# Nanobody substitutions at a loop and two helices of RecX

A phenylalanine near the end of the target chain offered an aromatic ring on a loop otherwise made largely of small or polar residues. The target was regulatory protein RecX from Actinomycetota, and the binder was a 121-residue nanobody.

Target sequence: MLTHLKARGVEDQVANATIFRLQEAGLVNDLEFAKAWTESRHNHKKISKRVIATELRQKGVEQEQILEALETIDDGAEYQSAFSLAMKKYATMSRLESDVQIRRIQSLLQRKGFAFPVITQVIRDLGIGTEFND

Starting nanobody: EVQLVESGGGLVQPGGSLRLSCAASGRIPDSGAMGWFRQAPGKGRELVASIKLIIDETYYPDSVEGRFTISRDNAKRMVYLQMNSLRAEDTAVYYCAAKTEDVGGELITYWGQGTQVTVSS

The structures and binding effects described here, however plausible, were computed and not measured. Numbering is sequential along each chain, with no antibody scheme, and residues belong to the nanobody unless marked as RecX.

At the start, Phe37, Leu47, Ser50, Ala97 and Lys99 surrounded that ring, RecX Phe132. In CDR2, Ile54 and Ile55 lay against a helical surface that included RecX Phe83, Met87 and Tyr90.

## Ala97Asp

Aspartate in place of Ala97 greatly weakened predicted affinity. This CDR3 alanine had rested against RecX Phe132, and the variant could not be placed reliably. A carboxylate is costly to strip of water, and an aromatic ring probably offered little in return.

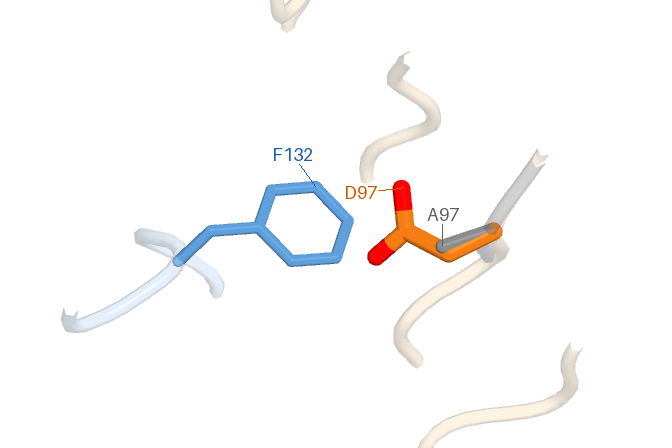
Aspartate (orange) in place of Ala97 (gray), overlaid on the earlier pose beside RecX Phe132 (blue). Here and below, any dashes link polar atoms that lie close in one sampled model; only those that persist from model to model count as bonds in the text.

## Gly32Ala, Ser50Asp, Leu107Gly

The sequence with alanine in place of Gly32, aspartate in place of Ser50 and glycine in place of Leu107 was predicted to bind more loosely. No convincing complex emerged. Ser50 had touched RecX Phe132, while Leu107 and, marginally, Gly32 had met RecX Thr130. Either charge beside the ring or lost leucine packing could have been responsible.

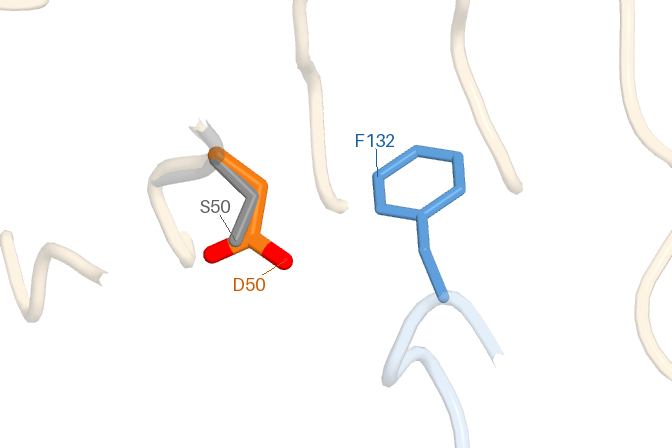
Aspartate in place of Ser50, overlaid on the earlier pose beside RecX Phe132.

## Ser31Tyr, Met34Leu, Lys99Val

With tyrosine in place of Ser31, leucine in place of Met34 and valine in place of Lys99, computed affinity fell far below the baseline. The binding geometry became uncertain. Valine could not reproduce the lysine's hydrogen bond to the RecX Glu131 backbone, and tyrosine may have crowded RecX Arg124 and Asp125, where serine had sat.

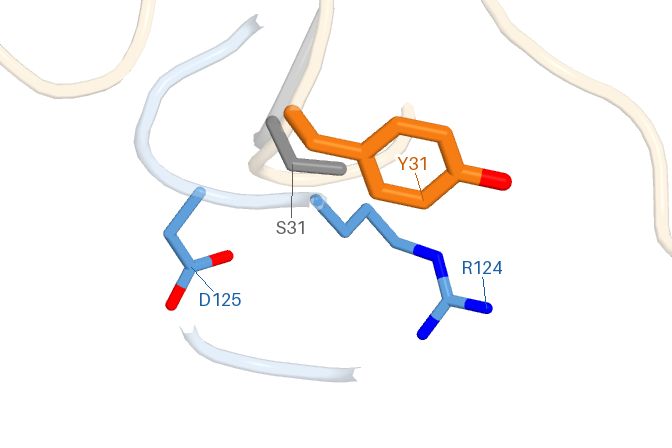
Tyrosine in place of Ser31, overlaid on the earlier pose near RecX Arg124 and Asp125.

## Ser31Asn, Ala33Ser, Glu101Phe

Per the model, asparagine in place of Ser31, serine in place of Ala33 and phenylalanine in place of Glu101 probably enhanced recognition. This variant became the baseline.

Both CDR1 positions went from simple packing to hydrogen bonding: Asn31 with the RecX Arg124 backbone and, through its own backbone, RecX Thr130, and Ser33 with the RecX Thr130 backbone. In CDR3, Phe101 exchanged a salt bridge to RecX Arg124 for packing against RecX Gly127, Ile128 and Thr130. Lys52 also traded its salt bridge with RecX Glu131 for bonds to the target backbone. A closer fit along the loop seemed to outweigh both ion pairs, though no substitution was isolated.

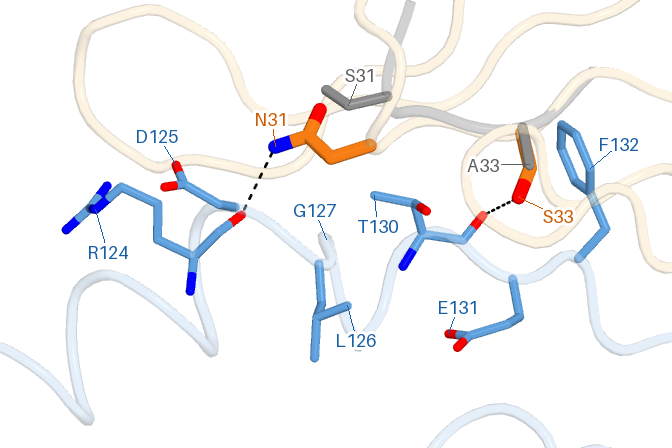
Asparagine in place of Ser31 and serine in place of Ala33 near RecX Arg124 and Thr130, with the old binder overlaid on the new pose.

## Asn31Leu, Glu57Gly, Tyr59Arg, Phe101Ile

The predicted verdict on leucine in place of Asn31, glycine in place of Glu57, arginine in place of Tyr59 and isoleucine in place of Phe101 was reduced binding. Position 31 lost its hydrogen bonds, position 57 released RecX Ser94, and Ile101 reached only RecX Thr130. A new bond from Arg59 to the RecX Phe132 backbone apparently could not compensate.

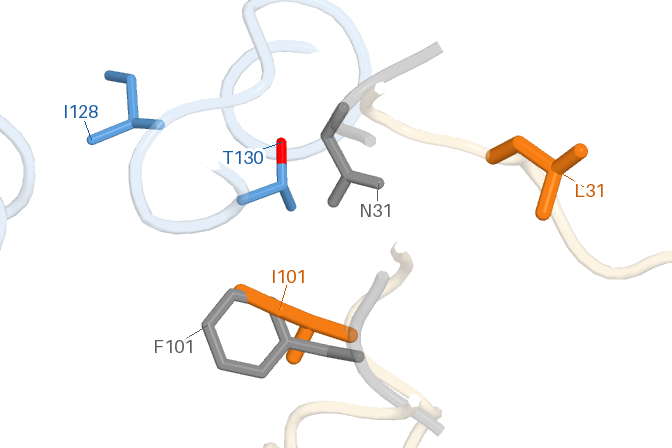
Leucine in place of Asn31 and isoleucine in place of Phe101 near RecX Ile128 and Thr130, with the old binder overlaid on the new pose.

## Ser50Glu, Ile54Leu, Lys99Leu, Leu107Ile

Glutamate in place of Ser50, leucine in place of both Ile54 and Lys99, and isoleucine in place of Leu107 sharply weakened predicted affinity. Without a dependable structure, the causes remained conjectural. Glutamate brought charge toward RecX Phe132, Leu99 could not bond to the RecX Glu131 backbone, and the other substitutions reshaped side chains that had met RecX Phe83 and Thr130.

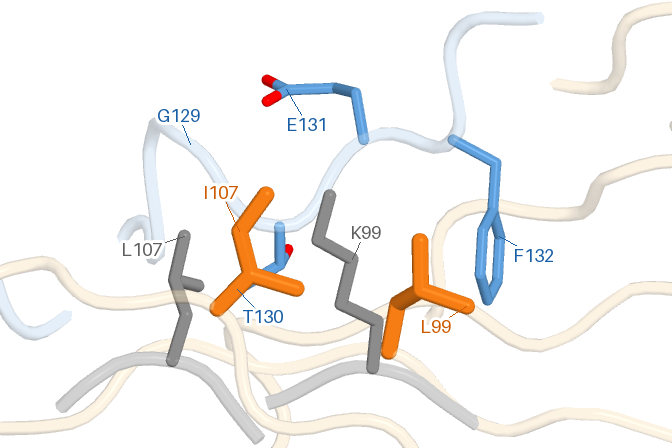
Leucine in place of Lys99 and isoleucine in place of Leu107, overlaid on the earlier pose along RecX Gly129 to Phe132.

## Ile54Thr, Tyr59Lys, Leu107Gly

The sequence containing threonine in place of Ile54, lysine in place of Tyr59 and glycine in place of Leu107 bound more loosely in the model. Thr54 and Lys59 gained hydrogen bonds to the backbone of RecX Leu126 and Ser94, respectively. However, position 54 left RecX Phe83 and position 107 left RecX Thr130, suggesting that the packing was worth more than the new bonds.

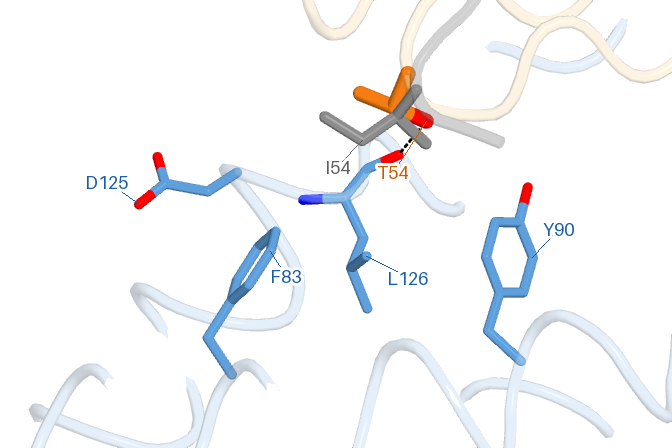
Threonine in place of Ile54 near RecX Phe83 and Leu126.

## Glu57Arg

With arginine in place of Glu57, predicted affinity rose above the baseline, and the substitution was carried forward. The CDR2 glutamate had hydrogen-bonded to RecX Ser94. Arginine still lay against that serine, but bonded to the backbone of RecX Tyr90 and Ala91 and formed a salt bridge with RecX Glu131. Backbone carbonyls and a nearby carboxylate plausibly suited a long, positive donor better than an acid.

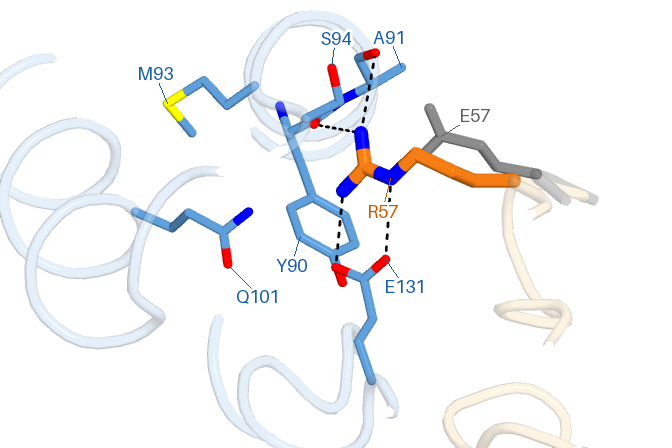
Arginine in place of Glu57 among RecX Tyr90, Ala91, Ser94 and Glu131.

## Met34Ile

Per the model, isoleucine in place of Met34 probably left recognition about the same. Both side chains only grazed RecX Phe132, and an added hydrogen bond from Ser33 to RecX Thr130 brought no evident benefit. The baseline kept methionine.

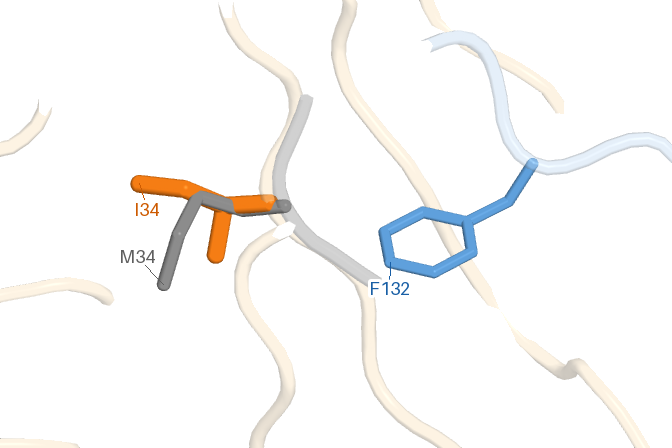
Isoleucine in place of Met34 near RecX Phe132.

## Gly32Ala, Ser33Thr, Tyr59Phe, Leu107Tyr

For alanine in place of Gly32, threonine in place of Ser33, phenylalanine in place of Tyr59 and tyrosine in place of Leu107, the computed verdict was greatly reduced binding. Thr33 and Tyr107 added hydrogen bonds to the loop, but Asn31, Ser50 and Lys52 lost packing against RecX Leu126, Phe132 and Glu131, respectively. Extra bulk may have displaced the loop, although the contacts hardly explained so large a drop.

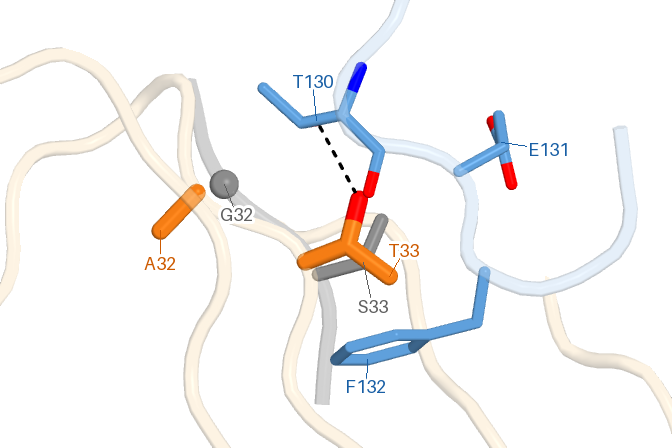
Threonine in place of Ser33 and alanine in place of Gly32 beside RecX Thr130 to Phe132.

## Arg57Lys, Tyr59Asp, Lys99Tyr

Lysine in place of Arg57, aspartate in place of Tyr59 and tyrosine in place of Lys99 severely weakened predicted affinity. No trustworthy arrangement was found. Lysine probably could not match the arginine's spread of hydrogen bonds, Asp59 may have repelled RecX Asp134, and Tyr99 may have fitted poorly against RecX Thr130 and Phe132.

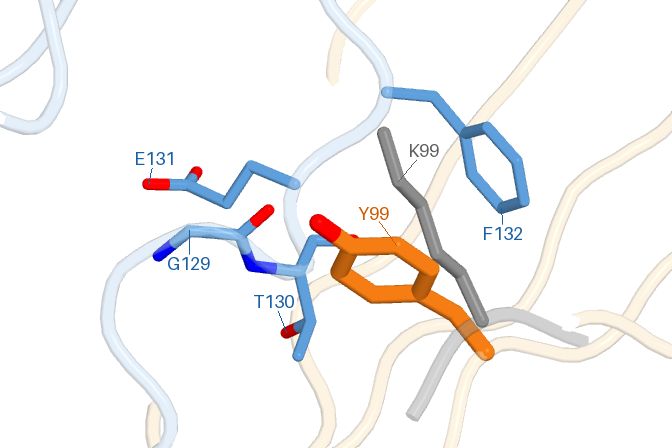
Tyrosine in place of Lys99, overlaid on the earlier pose along RecX Gly129 to Phe132.

## Asn31Gly, Ser50Gly, Lys52Ile, Lys99Arg

The sequence with glycine in place of both Asn31 and Ser50, isoleucine in place of Lys52 and arginine in place of Lys99 was expected to bind far more loosely. Its placement was unresolved. Lys52 had bonded to RecX Thr130 and the backbone of RecX Leu126 and Gly127, which an isoleucine side chain cannot do. Removing the Asn31 amide probably loosened the same stretch further.

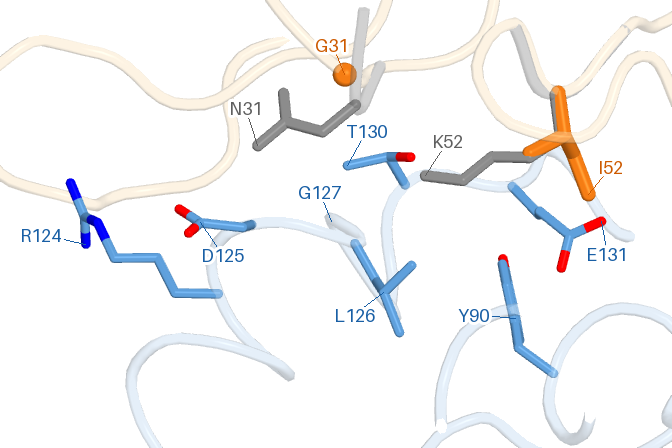
Isoleucine in place of Lys52 and glycine in place of Asn31, overlaid on the earlier pose near RecX Arg124, Leu126 and Gly127.

## Arg57Lys, Tyr59Thr, Lys99Asn

With lysine in place of Arg57, threonine in place of Tyr59 and asparagine in place of Lys99, modelled affinity dropped far below the baseline. Lys57 merely brushed RecX Ala91 and Ser94, without the arginine's hydrogen bonds or salt bridge, so positive charge alone seemed insufficient. Asn99 still engaged the loop, but Thr59 made no lasting contact and Thr109 left RecX Phe132.

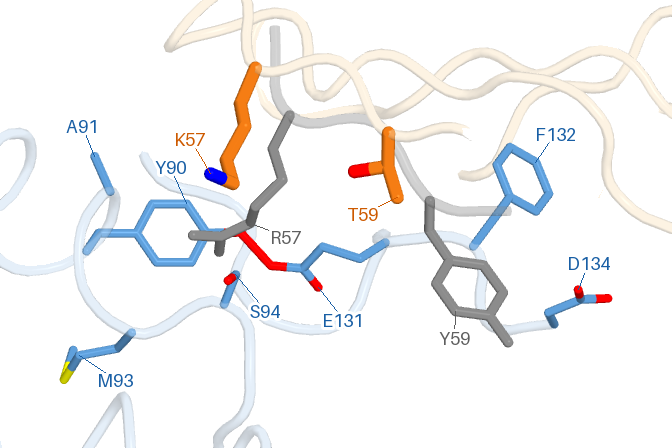
Lysine in place of Arg57 and threonine in place of Tyr59, with RecX Ala91, Ser94, Glu131 and Asp134.

## Ile55Leu, Ala98Val, Thr109Asp

Per the model, leucine in place of Ile55, valine in place of Ala98 and aspartate in place of Thr109 probably impaired recognition. Leu55 kept the same helical partners, and Val98 stayed peripheral. Asp109 gave up the threonine's contact with RecX Phe132, while Ile54 slipped off RecX Phe83. These lost aromatic contacts offered a plausible explanation.

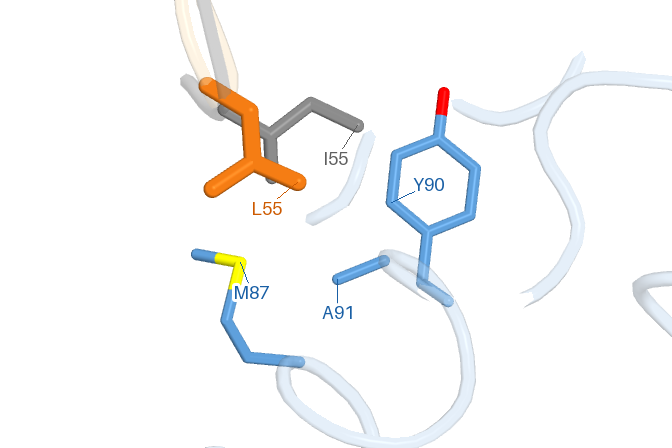
Leucine in place of Ile55 against RecX Met87, Tyr90 and Ala91.

## Ile55Tyr, Tyr59His, Val103Arg

The predicted verdict on tyrosine in place of Ile55, histidine in place of Tyr59 and arginine in place of Val103 was much reduced binding. Tyr55 lost contact with RecX Ala91, Ile54 with RecX Leu126, and Arg57 no longer bonded to RecX Tyr90, as though the larger ring disturbed its neighbours. His59 gained a bond to RecX Asp134, and position 103 remained out of steady contact.

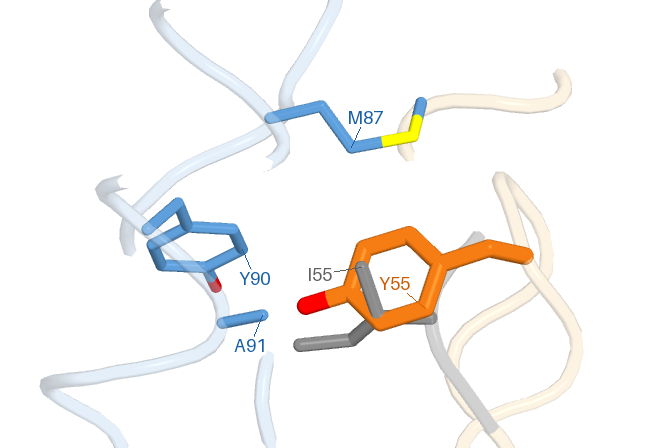
Tyrosine in place of Ile55 beside RecX Met87, Tyr90 and Ala91.

## Asn31Ser, Ile55Phe, Arg57Glu, Phe101Glu

Serine in place of Asn31, phenylalanine in place of Ile55 and glutamate in place of both Arg57 and Phe101 greatly weakened computed affinity. No credible complex formed. Three substitutions restored starting residues, presumably surrendering the bonds and loop packing gained since. Those residues had allowed a defined complex originally, so the ring at position 55 was also suspect.

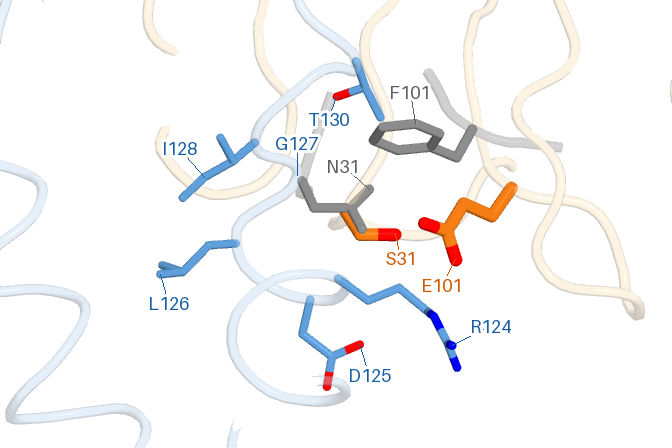
Serine in place of Asn31 and glutamate in place of Phe101, with RecX Arg124 to Ile128 and Thr130.

## Gly32Ala, Ile55Leu, Thr100Leu, Gly105Tyr

The sequence containing alanine in place of Gly32, leucine in place of both Ile55 and Thr100, and tyrosine in place of Gly105 was predicted to bind more tightly, and all four were kept. In CDR3, Tyr105 lay against RecX Arg124, where glycine had made no stable contact. Leu55 retained its partners, while Ala32 and Leu100 only skimmed RecX Thr130. Elsewhere, Ile54 reached RecX Met87, Tyr59 met RecX Arg95, and Ser33 added a bond to RecX Thr130. The tyrosine was an attractive explanation, but it was never tested alone.

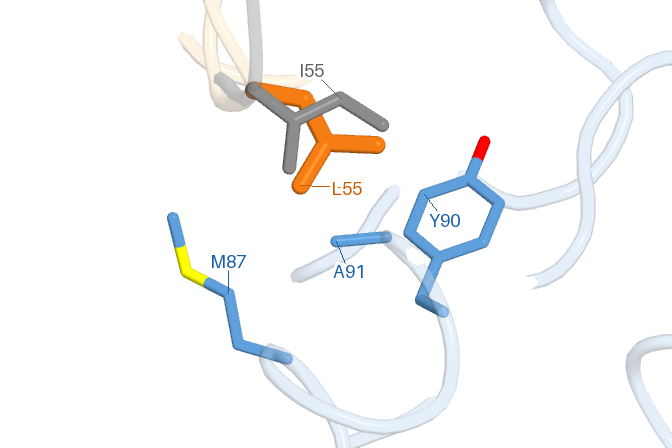
Leucine in place of Ile55 beside RecX Met87, Tyr90 and Ala91.

## The final design and what RecX favored

That last variant was the best overall, with predicted binding far better than at the start and a moderately confident interface. It had acquired Asn31, Ala32, Ser33, Leu55, Arg57, Leu100, Phe101 and Tyr105.

Final nanobody: EVQLVESGGGLVQPGGSLRLSCAASGRIPDNASMGWFRQAPGKGRELVASIKLILDRTYYPDSVEGRFTISRDNAKRMVYLQMNSLRAEDTAVYYCAAKLFDVGYELITYWGQGTQVTVSS

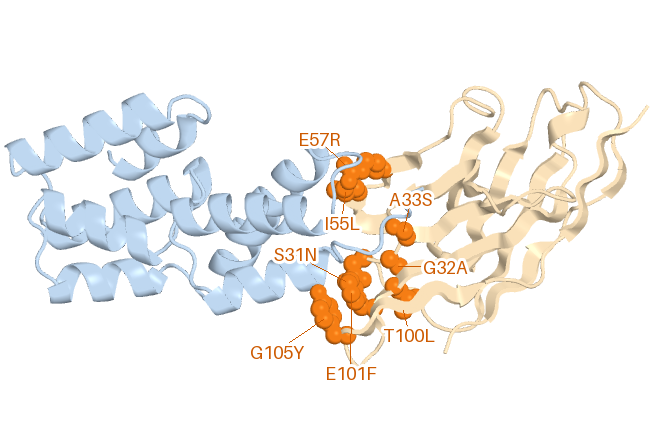
The final complex, with RecX pale blue, the nanobody pale orange and side chains that differ from the start as orange spheres.

The predictions favored a pocket around RecX Phe132 built from hydrophobic Phe37 and Leu47, small neutral Ser50, Ala97 and Thr109, and the long chain of Lys99. Along the preceding RecX backbone they favored hydrogen-bond donors, namely Asn31, Ser33, Lys52 and Lys99, flanked by packing from Phe101, Tyr105 and Leu107. The helical surface suited branched aliphatic residues at positions 54 and 55, with arginine at 57 linking it to RecX Glu131. That arginine was the only gain traced to a single substitution.

The predictions disfavored acids around RecX Phe132, most clearly at position 97. Variants also fared worse whenever they put an aromatic ring at position 55 or replaced Lys52, Arg57, Lys99 or Leu107, although those substitutions always came with others.